# Mutating a minibinder against the bacterial Killer protein

The surface that this minibinder covered on the bacterial Killer protein ran along a helix, where a methionine and an alanine lay among charged side chains, and continued into a stretch containing a serine and two prolines.

Target sequence: MSIRSFASKATETLFRTGRHKDFSGIAKVAVRKLDMLEAATVLQDLRSPPANHLEALKGDRAGQHSIRINDQFRICFIWGSSGPEQVEIVDYH

Starting binder, 72 residues: DREEEAEAFFALGVRIYERVRERRGSAAGVEALEDWLEDLRDFGEDDYRFLLSSPHKRRFLSFVREQRAALR

Computed backbone of the complex, before any changes:
Amino acid sequence: MSIRSFASKATETLFRTGRHKDFSGIAKVAVRKLDMLEAATVLQDLRSPPANHLEALKGDRAGQHSIRINDQFRICFIWGSSGPEQVEIVDYH
Amino acid sequence: DREEEAEAFFALGVRIYERVRERRGSAAGVEALEDWLEDLRDFGEDDYRFLLSSPHKRRFLSFVREQRAALR
């Protein structure tokens, strides 16, 4: 389902253009994961491939999910009824 | 169900191709298909073996070949 909203302009720029200075080392992988997020029709689609490590988040991000880009970065999002919302790349280091 | 999982995996790959093609053109779309084939290596050995033998994989590979040939 199409991505409905982004929580950061940097993530939106990366998705729309394929490049952003904050994400230069991960741009290709990050865009592939964002394309996957847009193509998914049910949340369970994101369990494949298993390296996504689809996770329901807790605490300050309760109600969100994440999929892994690498050891440092994840994509966080709300899985809304009309598509992913508040999509952002988050640095977990 | 393992067969439903295989169908869903390869169907997602085709949908990714369609979205990438719309946004970035056919060459980028084919690259996304090829990258999706590499993601098969993220599965465990038993799951990987099942996916390799699935008729959905054969149809997916035919699709990739067709799209790659159309670029050339």
């Amino acid at each position: 389902m199409s991505i409905r909203s982004f929580a950061s302009k940097a993530t939106e720029t990366l998705f729309r253009t394929g490049r952003h200075k904050d994400f230069s080392g991960i741009a290709k992988v990050a865009v592939r994961k964002l394309d996957m997020l847009e193509a998914a029709t049910v949340l369970q689609d994101l369990r494949s491939p298993p390296a996504n490590h689809l996770e329901a988040l807790k605490g300050d991000r309760a109600g969100q999910h994440s999929i892994r880009i690498n050891d440092q970065f994840r994509i966080c999002f709300i899985w809304g009824s009309s598509g992913p919302e508040q999509v952002e790349i988050v640095d977990y280091h | 169900d393992r067969e439903e999982e295989a169908e869903a995996f390869f169907a997602l790959g085709v949908r990714i191709y369609e979205r990438v093609r719309e946004r970035r053109g056919s060459a980028a779309g084919v690259e996304a298909l090829e990258d999706w084939l590499e993601d098969l290596r993220d599965f465990g050995e038993d799951d990987y073996r099942f996916l390799l033998s699935s008729p959905h994989k054969r149809r997916f590979l035919s699709f990739v070949r067709e799209q790659r040939a159309a670029l050339r």

Every structure and binding effect described here was computed, and none was measured.

The binder's first helix laid L12, I16 and V20 against a strip formed by target D35, M36, A39 and D45. Around them, binder R15, R23 and R24 made salt bridges to target D45, E38 and D35, respectively. The second helix faced target K28 and R32, while binder F9, W36 and F43 gathered around target S48, P49 and P50. Each candidate was built on the best design so far, the incumbent, and compared with it.

## D35A

The D35A mutation was predicted to leave the binder about as able to bind as before. Binder D35, in the second helix, rested against target R32, and alanine kept that contact despite having no charge. The carboxylate therefore seemed dispensable, and the starting design remained the incumbent.

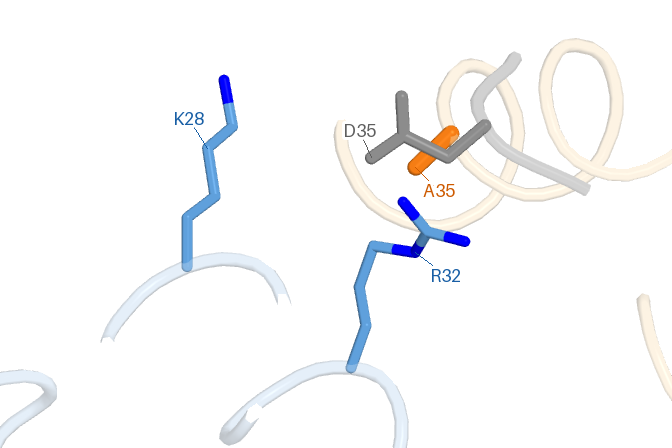
Binder D35A near target K28 and R32, with the old side chain in gray, the new one in orange and target residues in blue. Throughout, dashed lines are the polar contacts of just the one model drawn; the text counts only contacts that most of the models share.

## E31Y

E31Y appeared detrimental to predicted binding. The glutamate, in the binder's second helix, had formed a salt bridge with target K28. Tyrosine exchanged that charge for a bulky neutral ring, and the candidate could not be placed reliably on the target. Either the lost pairing or the added bulk may have been responsible, and E31 stayed.

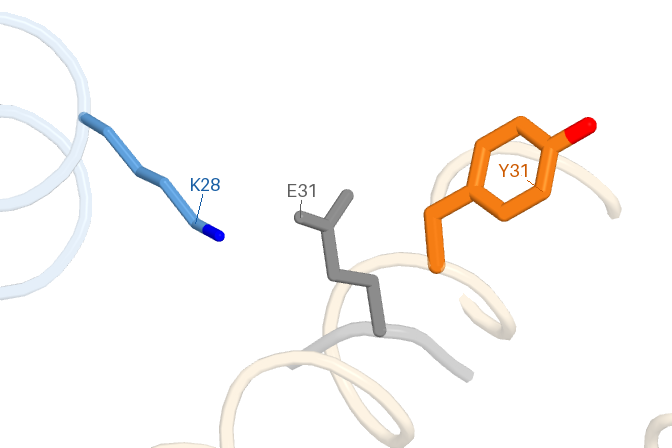
Binder E31Y beside target K28.

## F43W

F43W was modelled as a probably neutral change. Binder F43 lay in a loop against target P49 and P50, whereas the larger tryptophan reached target K33, P49 and A51. Elsewhere, binder R19 gained a hydrogen bond to target S2, and binder Y48 met target P50. These new contacts brought no apparent advantage, so the mutation was not kept.

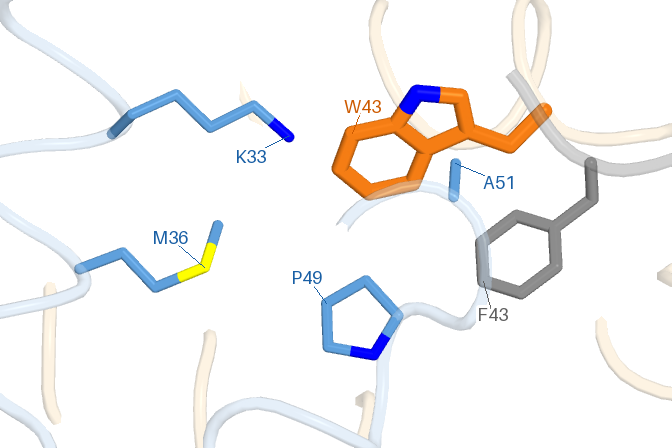
Binder F43W with target K33, M36, P49 and A51, the old binder overlaid on the new pose.

## D39S

By prediction, D39S made binding little different. In the second helix, binder D39 had paired with target R32 and leaned on target P49. Serine lost the salt bridge and only grazed the proline. Salt bridges open to water often contribute little, which may explain this tolerance. The incumbent stood.

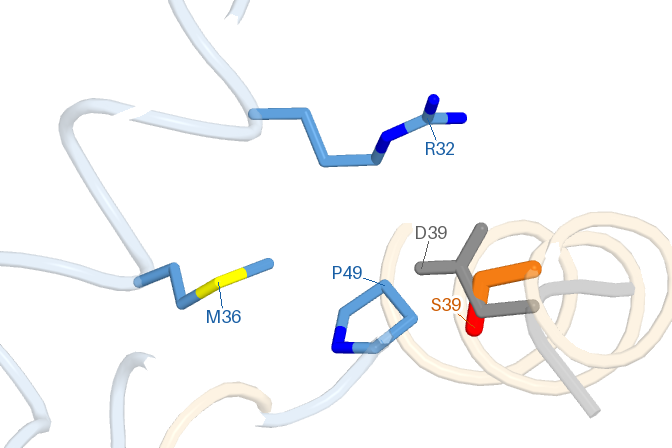
Binder D39S with target R32, M36 and P49.

## R72Q

With R72Q installed, the candidate was computed to be a superior binder. Neither arginine nor glutamine at the binder's last position held a lasting contact with the target, so the contacts did not explain the gain. The candidate became the incumbent, and Q72 was carried forward.

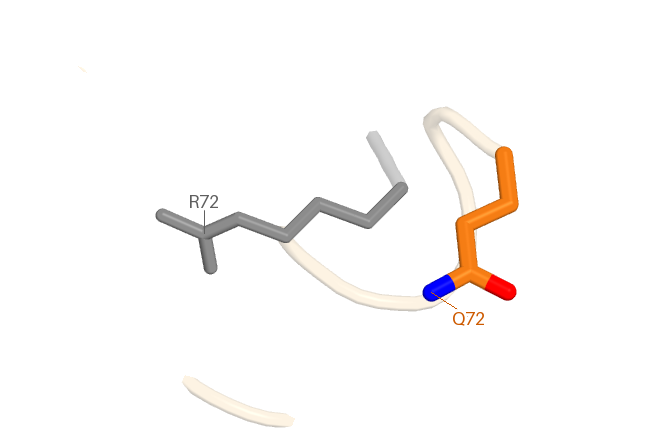
Binder R72Q, with no target residue near enough to draw.

## I16K and R23A

Together, I16K and R23A were predicted to leave the binder far less able to bind. Both sat in the first helix. In the incumbent, binder I16 covered target M36 and A39, while binder R23 lay against target F15 and bridged to target D35 and E38. No dependable bound arrangement emerged for the candidate. Placing a charge on a nonpolar patch while removing salt bridges could have been doubly costly, but this candidate could not separate the effects. It was discarded.

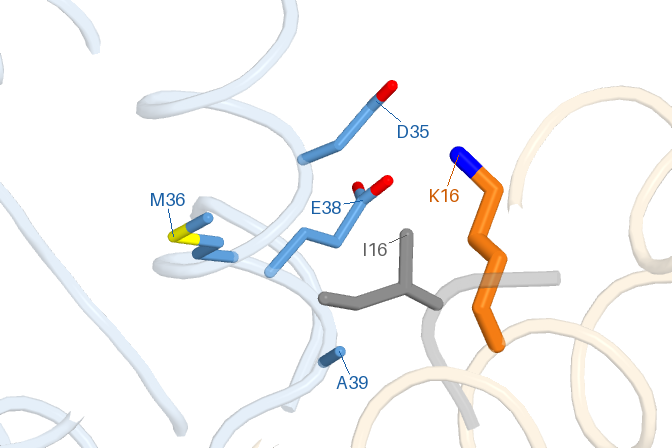
Binder I16K with target D35, M36, E38 and A39.

## R23A

R23A alone appeared harmful to modelled binding. Alanine lost the arginine's contacts with target F15, D35 and E38. Binder R19 picked up a salt bridge to target E38, apparently without making up the difference, and R23 was retained. The decline was milder than with the double mutation, which suggested that I16K had done harm of its own.

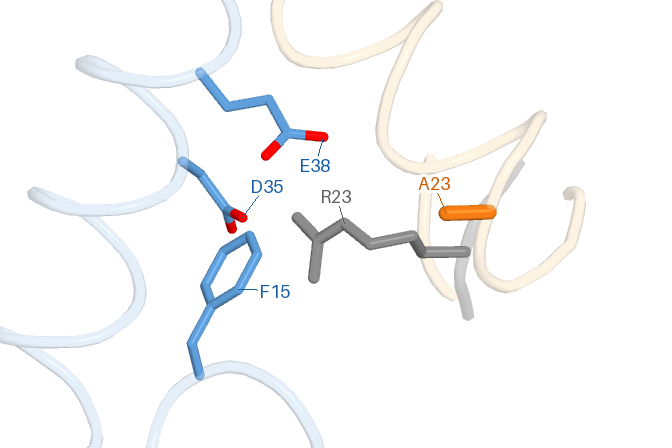
Binder R23A with target F15, D35 and E38.

## L12H

L12H gave what was predicted to be a far better binder. Leucine, in the first helix, had touched target A39 and D45. Histidine kept both contacts, extended to target M36 and A40, and formed a hydrogen bond to the backbone of that methionine. Binder R19 also settled against target E38.

Histidine offers a flat ring for packing along with nitrogens for hydrogen bonding, so it plausibly satisfied a backbone group that leucine could not. This candidate, carrying H12 and Q72, became the incumbent.

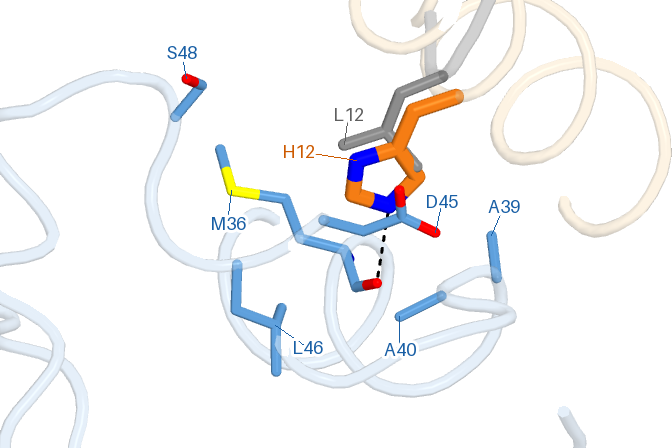
Binder L12H among target M36, A39, A40, D45, L46 and S48.

## R2L

On this prediction, R2L made binding neither stronger nor weaker. Position 2, at the start of the binder's first helix, had no persistent target contact with either side chain. Leucine apparently found nothing on the target to bury itself against, and it was not adopted.

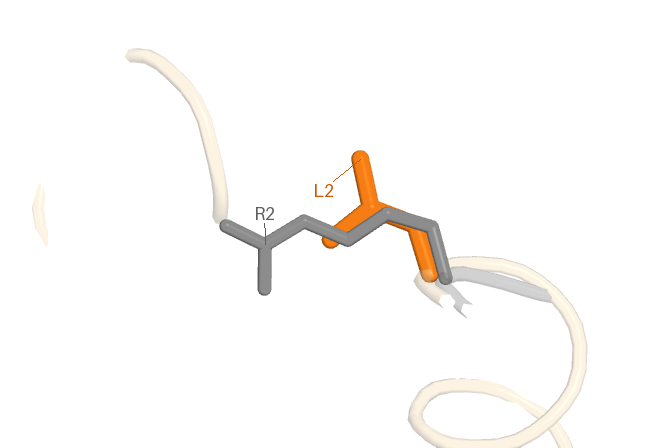
Binder R2L, with no target residue within drawing range.

## F9A

With F9A in place, the candidate was expected to be a far inferior binder. The phenyl ring, in the first helix, had lain against target S48, and alanine no longer reached the target consistently. The size of the loss suggested that a large side chain could matter greatly even with a modest footprint. F9 stayed.

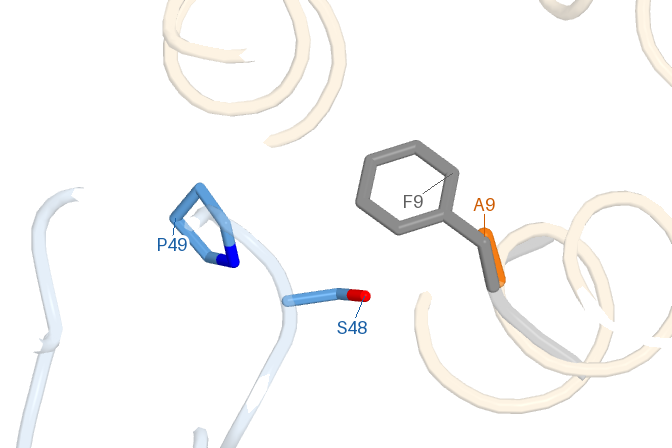
Binder F9A beside target S48 and P49.

## F9Q and D35W

The combination of F9Q and D35W was computed to leave the binder much less able to bind. Glutamine formed a hydrogen bond to target S48 in place of the ring's packing, while tryptophan stayed against target R32 without the salt bridge that binder D35 made in this incumbent. Binder H12, I16 and W36 lost contacts with target A40, D35 and P49, respectively, although binder R24 gained a hydrogen bond to the backbone of target F15.

The result fitted a need for nonpolar bulk at binder position 9, as F9A had suggested, but the tryptophan may have contributed. Neither mutation was kept.

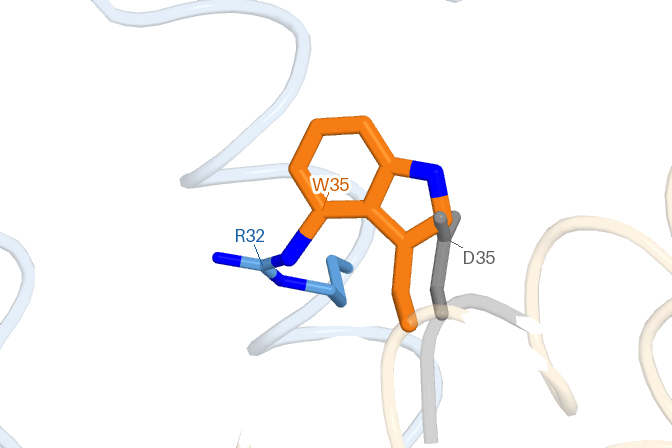
Binder D35W beside target R32.

## H12D

H12D appeared severely detrimental in the prediction. The histidine had nestled among target M36, A39, A40 and D45, and with aspartate there the complex could not be modelled with confidence. A short acid would lack the ring's packing surface, could not donate a hydrogen bond, and might repel target D45. The incumbent was unchanged.

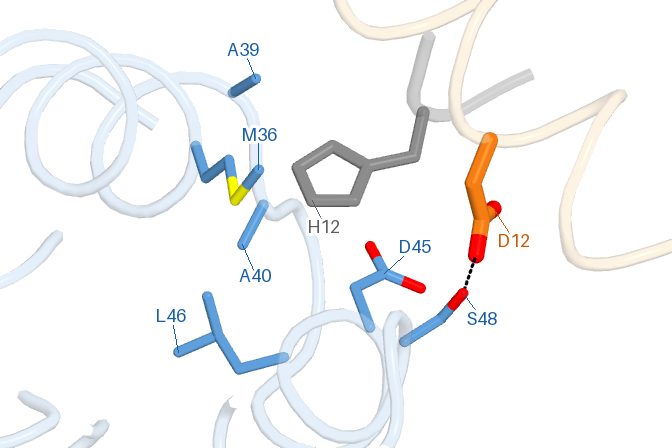
Binder H12D among target M36, A39, A40, D45, L46 and S48.

## H12A and Y48L

H12A with Y48L was modelled as probably a far worse binder. Alanine gave up all of the histidine's target contacts, while position 48, in the binder's third helix, had no stable ones before or after. Binder F9 also left target S48, and binder D35 lost its salt bridge to target R32, though binder R24 gained a hydrogen bond to the backbone of target F15. Removing the histidine seemed the likelier cause, but neither mutation was tried alone. Both were dropped.

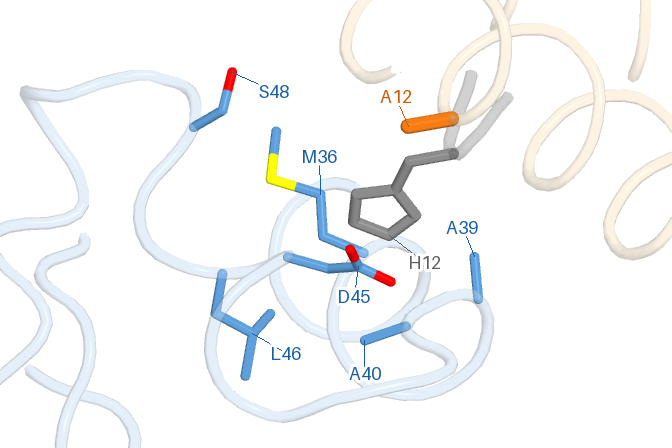
Binder H12A among target M36, A39, A40, D45, L46 and S48.

## E34L

As computed, E34L made no appreciable difference to binding. Although the binder's second helix lay along the target, position 34 did not engage it as either glutamate or leucine. Neighbors in a helix point about 100 degrees apart, so a residue next to a contact can miss the interface entirely. E34 was retained.

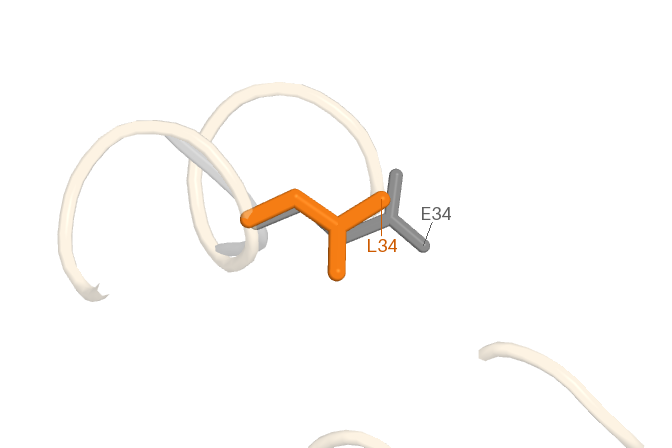
Binder E34L, with no target residue close enough to show.

## D42S

With D42S installed, the candidate was predicted to be a roughly equivalent binder. Binder D42, at the end of the second helix, had touched target P49 and A51 in the starting design, but it had no consistent contact in the incumbent, and serine made none either. The position seemed peripheral, and the incumbent stood.

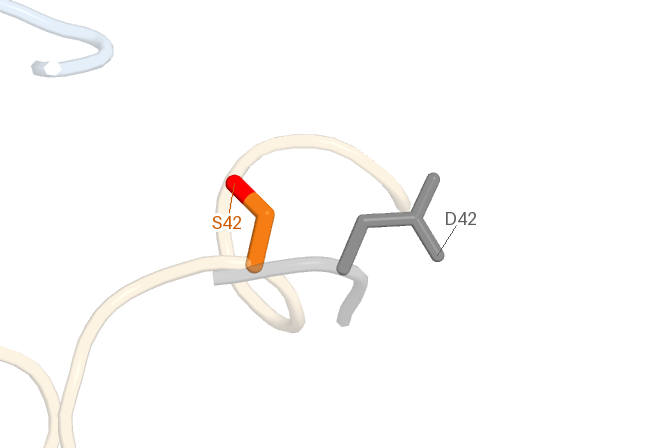
Binder D42S, with no target residue near enough to appear.

## L33A and D35R

L33A and D35R together were predicted to leave the binder better able to bind. Both lay in the second helix, where position 33 made no sustained target contact before or after. Binder R35 still rested against target R32, but a salt bridge had given way to two nearby positive charges, and binder I16 lost its contact with target D35.

Arginines can stack despite their like charge, yet these contacts did not account for the gain, and neither mutation could be credited alone. Both were carried forward.

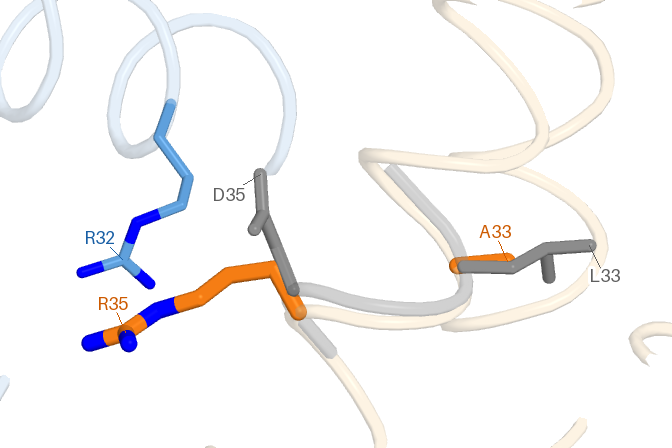
Binder D35R and L33A, with target R32.

## The design with L12H, L33A, D35R and R72Q

That last incumbent was the best design overall. It was predicted to bind far better than the starting design, and its interface was modelled with confidence.

Final binder: DREEEAEAFFAHGVRIYERVRERRGSAAGVEAAERWLEDLRDFGEDDYRFLLSSPHKRRFLSFVREQRAALQ

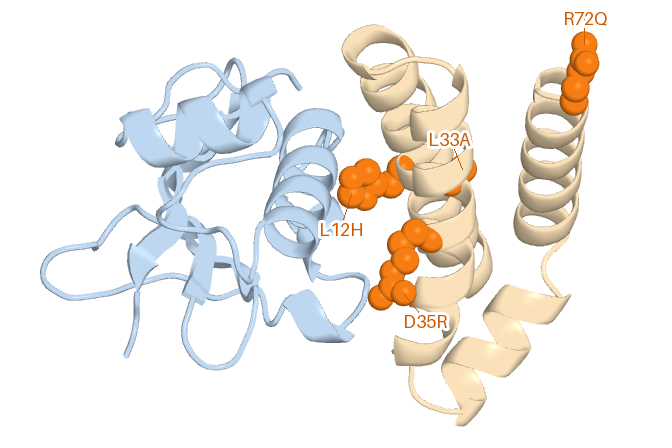
The whole final complex, with the target in pale blue, the binder in pale orange and the side chains changed by L12H, L33A, D35R and R72Q as orange spheres.

## What this target wanted from a binder

The predictions favored an interface carried mainly by the binder's first helix. Position 12 did best with histidine, which combined close packing with a hydrogen bond to the backbone of target M36. Position 9 favored a large nonpolar ring against target S48, and position 23 a long, positive side chain reaching target F15 and E38. A nonpolar residue at position 16, over target M36 and A39, also seemed preferred, although that evidence came from a double mutation. Binder R15, V20, R24 and W36 contacted the target in both the starting and final designs, but their importance was never tested.

In the second helix, the predictions favored keeping glutamate at position 31, which had faced target K28 at the start. The acids at binder positions 35, 39 and 42 could each give way to a small neutral residue, and loop position 43 accepted either aromatic side chain tried. Q72 and the pairing of A33 with R35 were favored in the binder for reasons the contacts left unclear.

The predictions disfavored an acid at binder position 12, alanine at 9 or 23, and tyrosine at 31. Less directly, they argued against alanine at 12, glutamine at 9 and lysine at 16. Adding leucine away from the interface, at positions 2 or 34, brought no predicted benefit.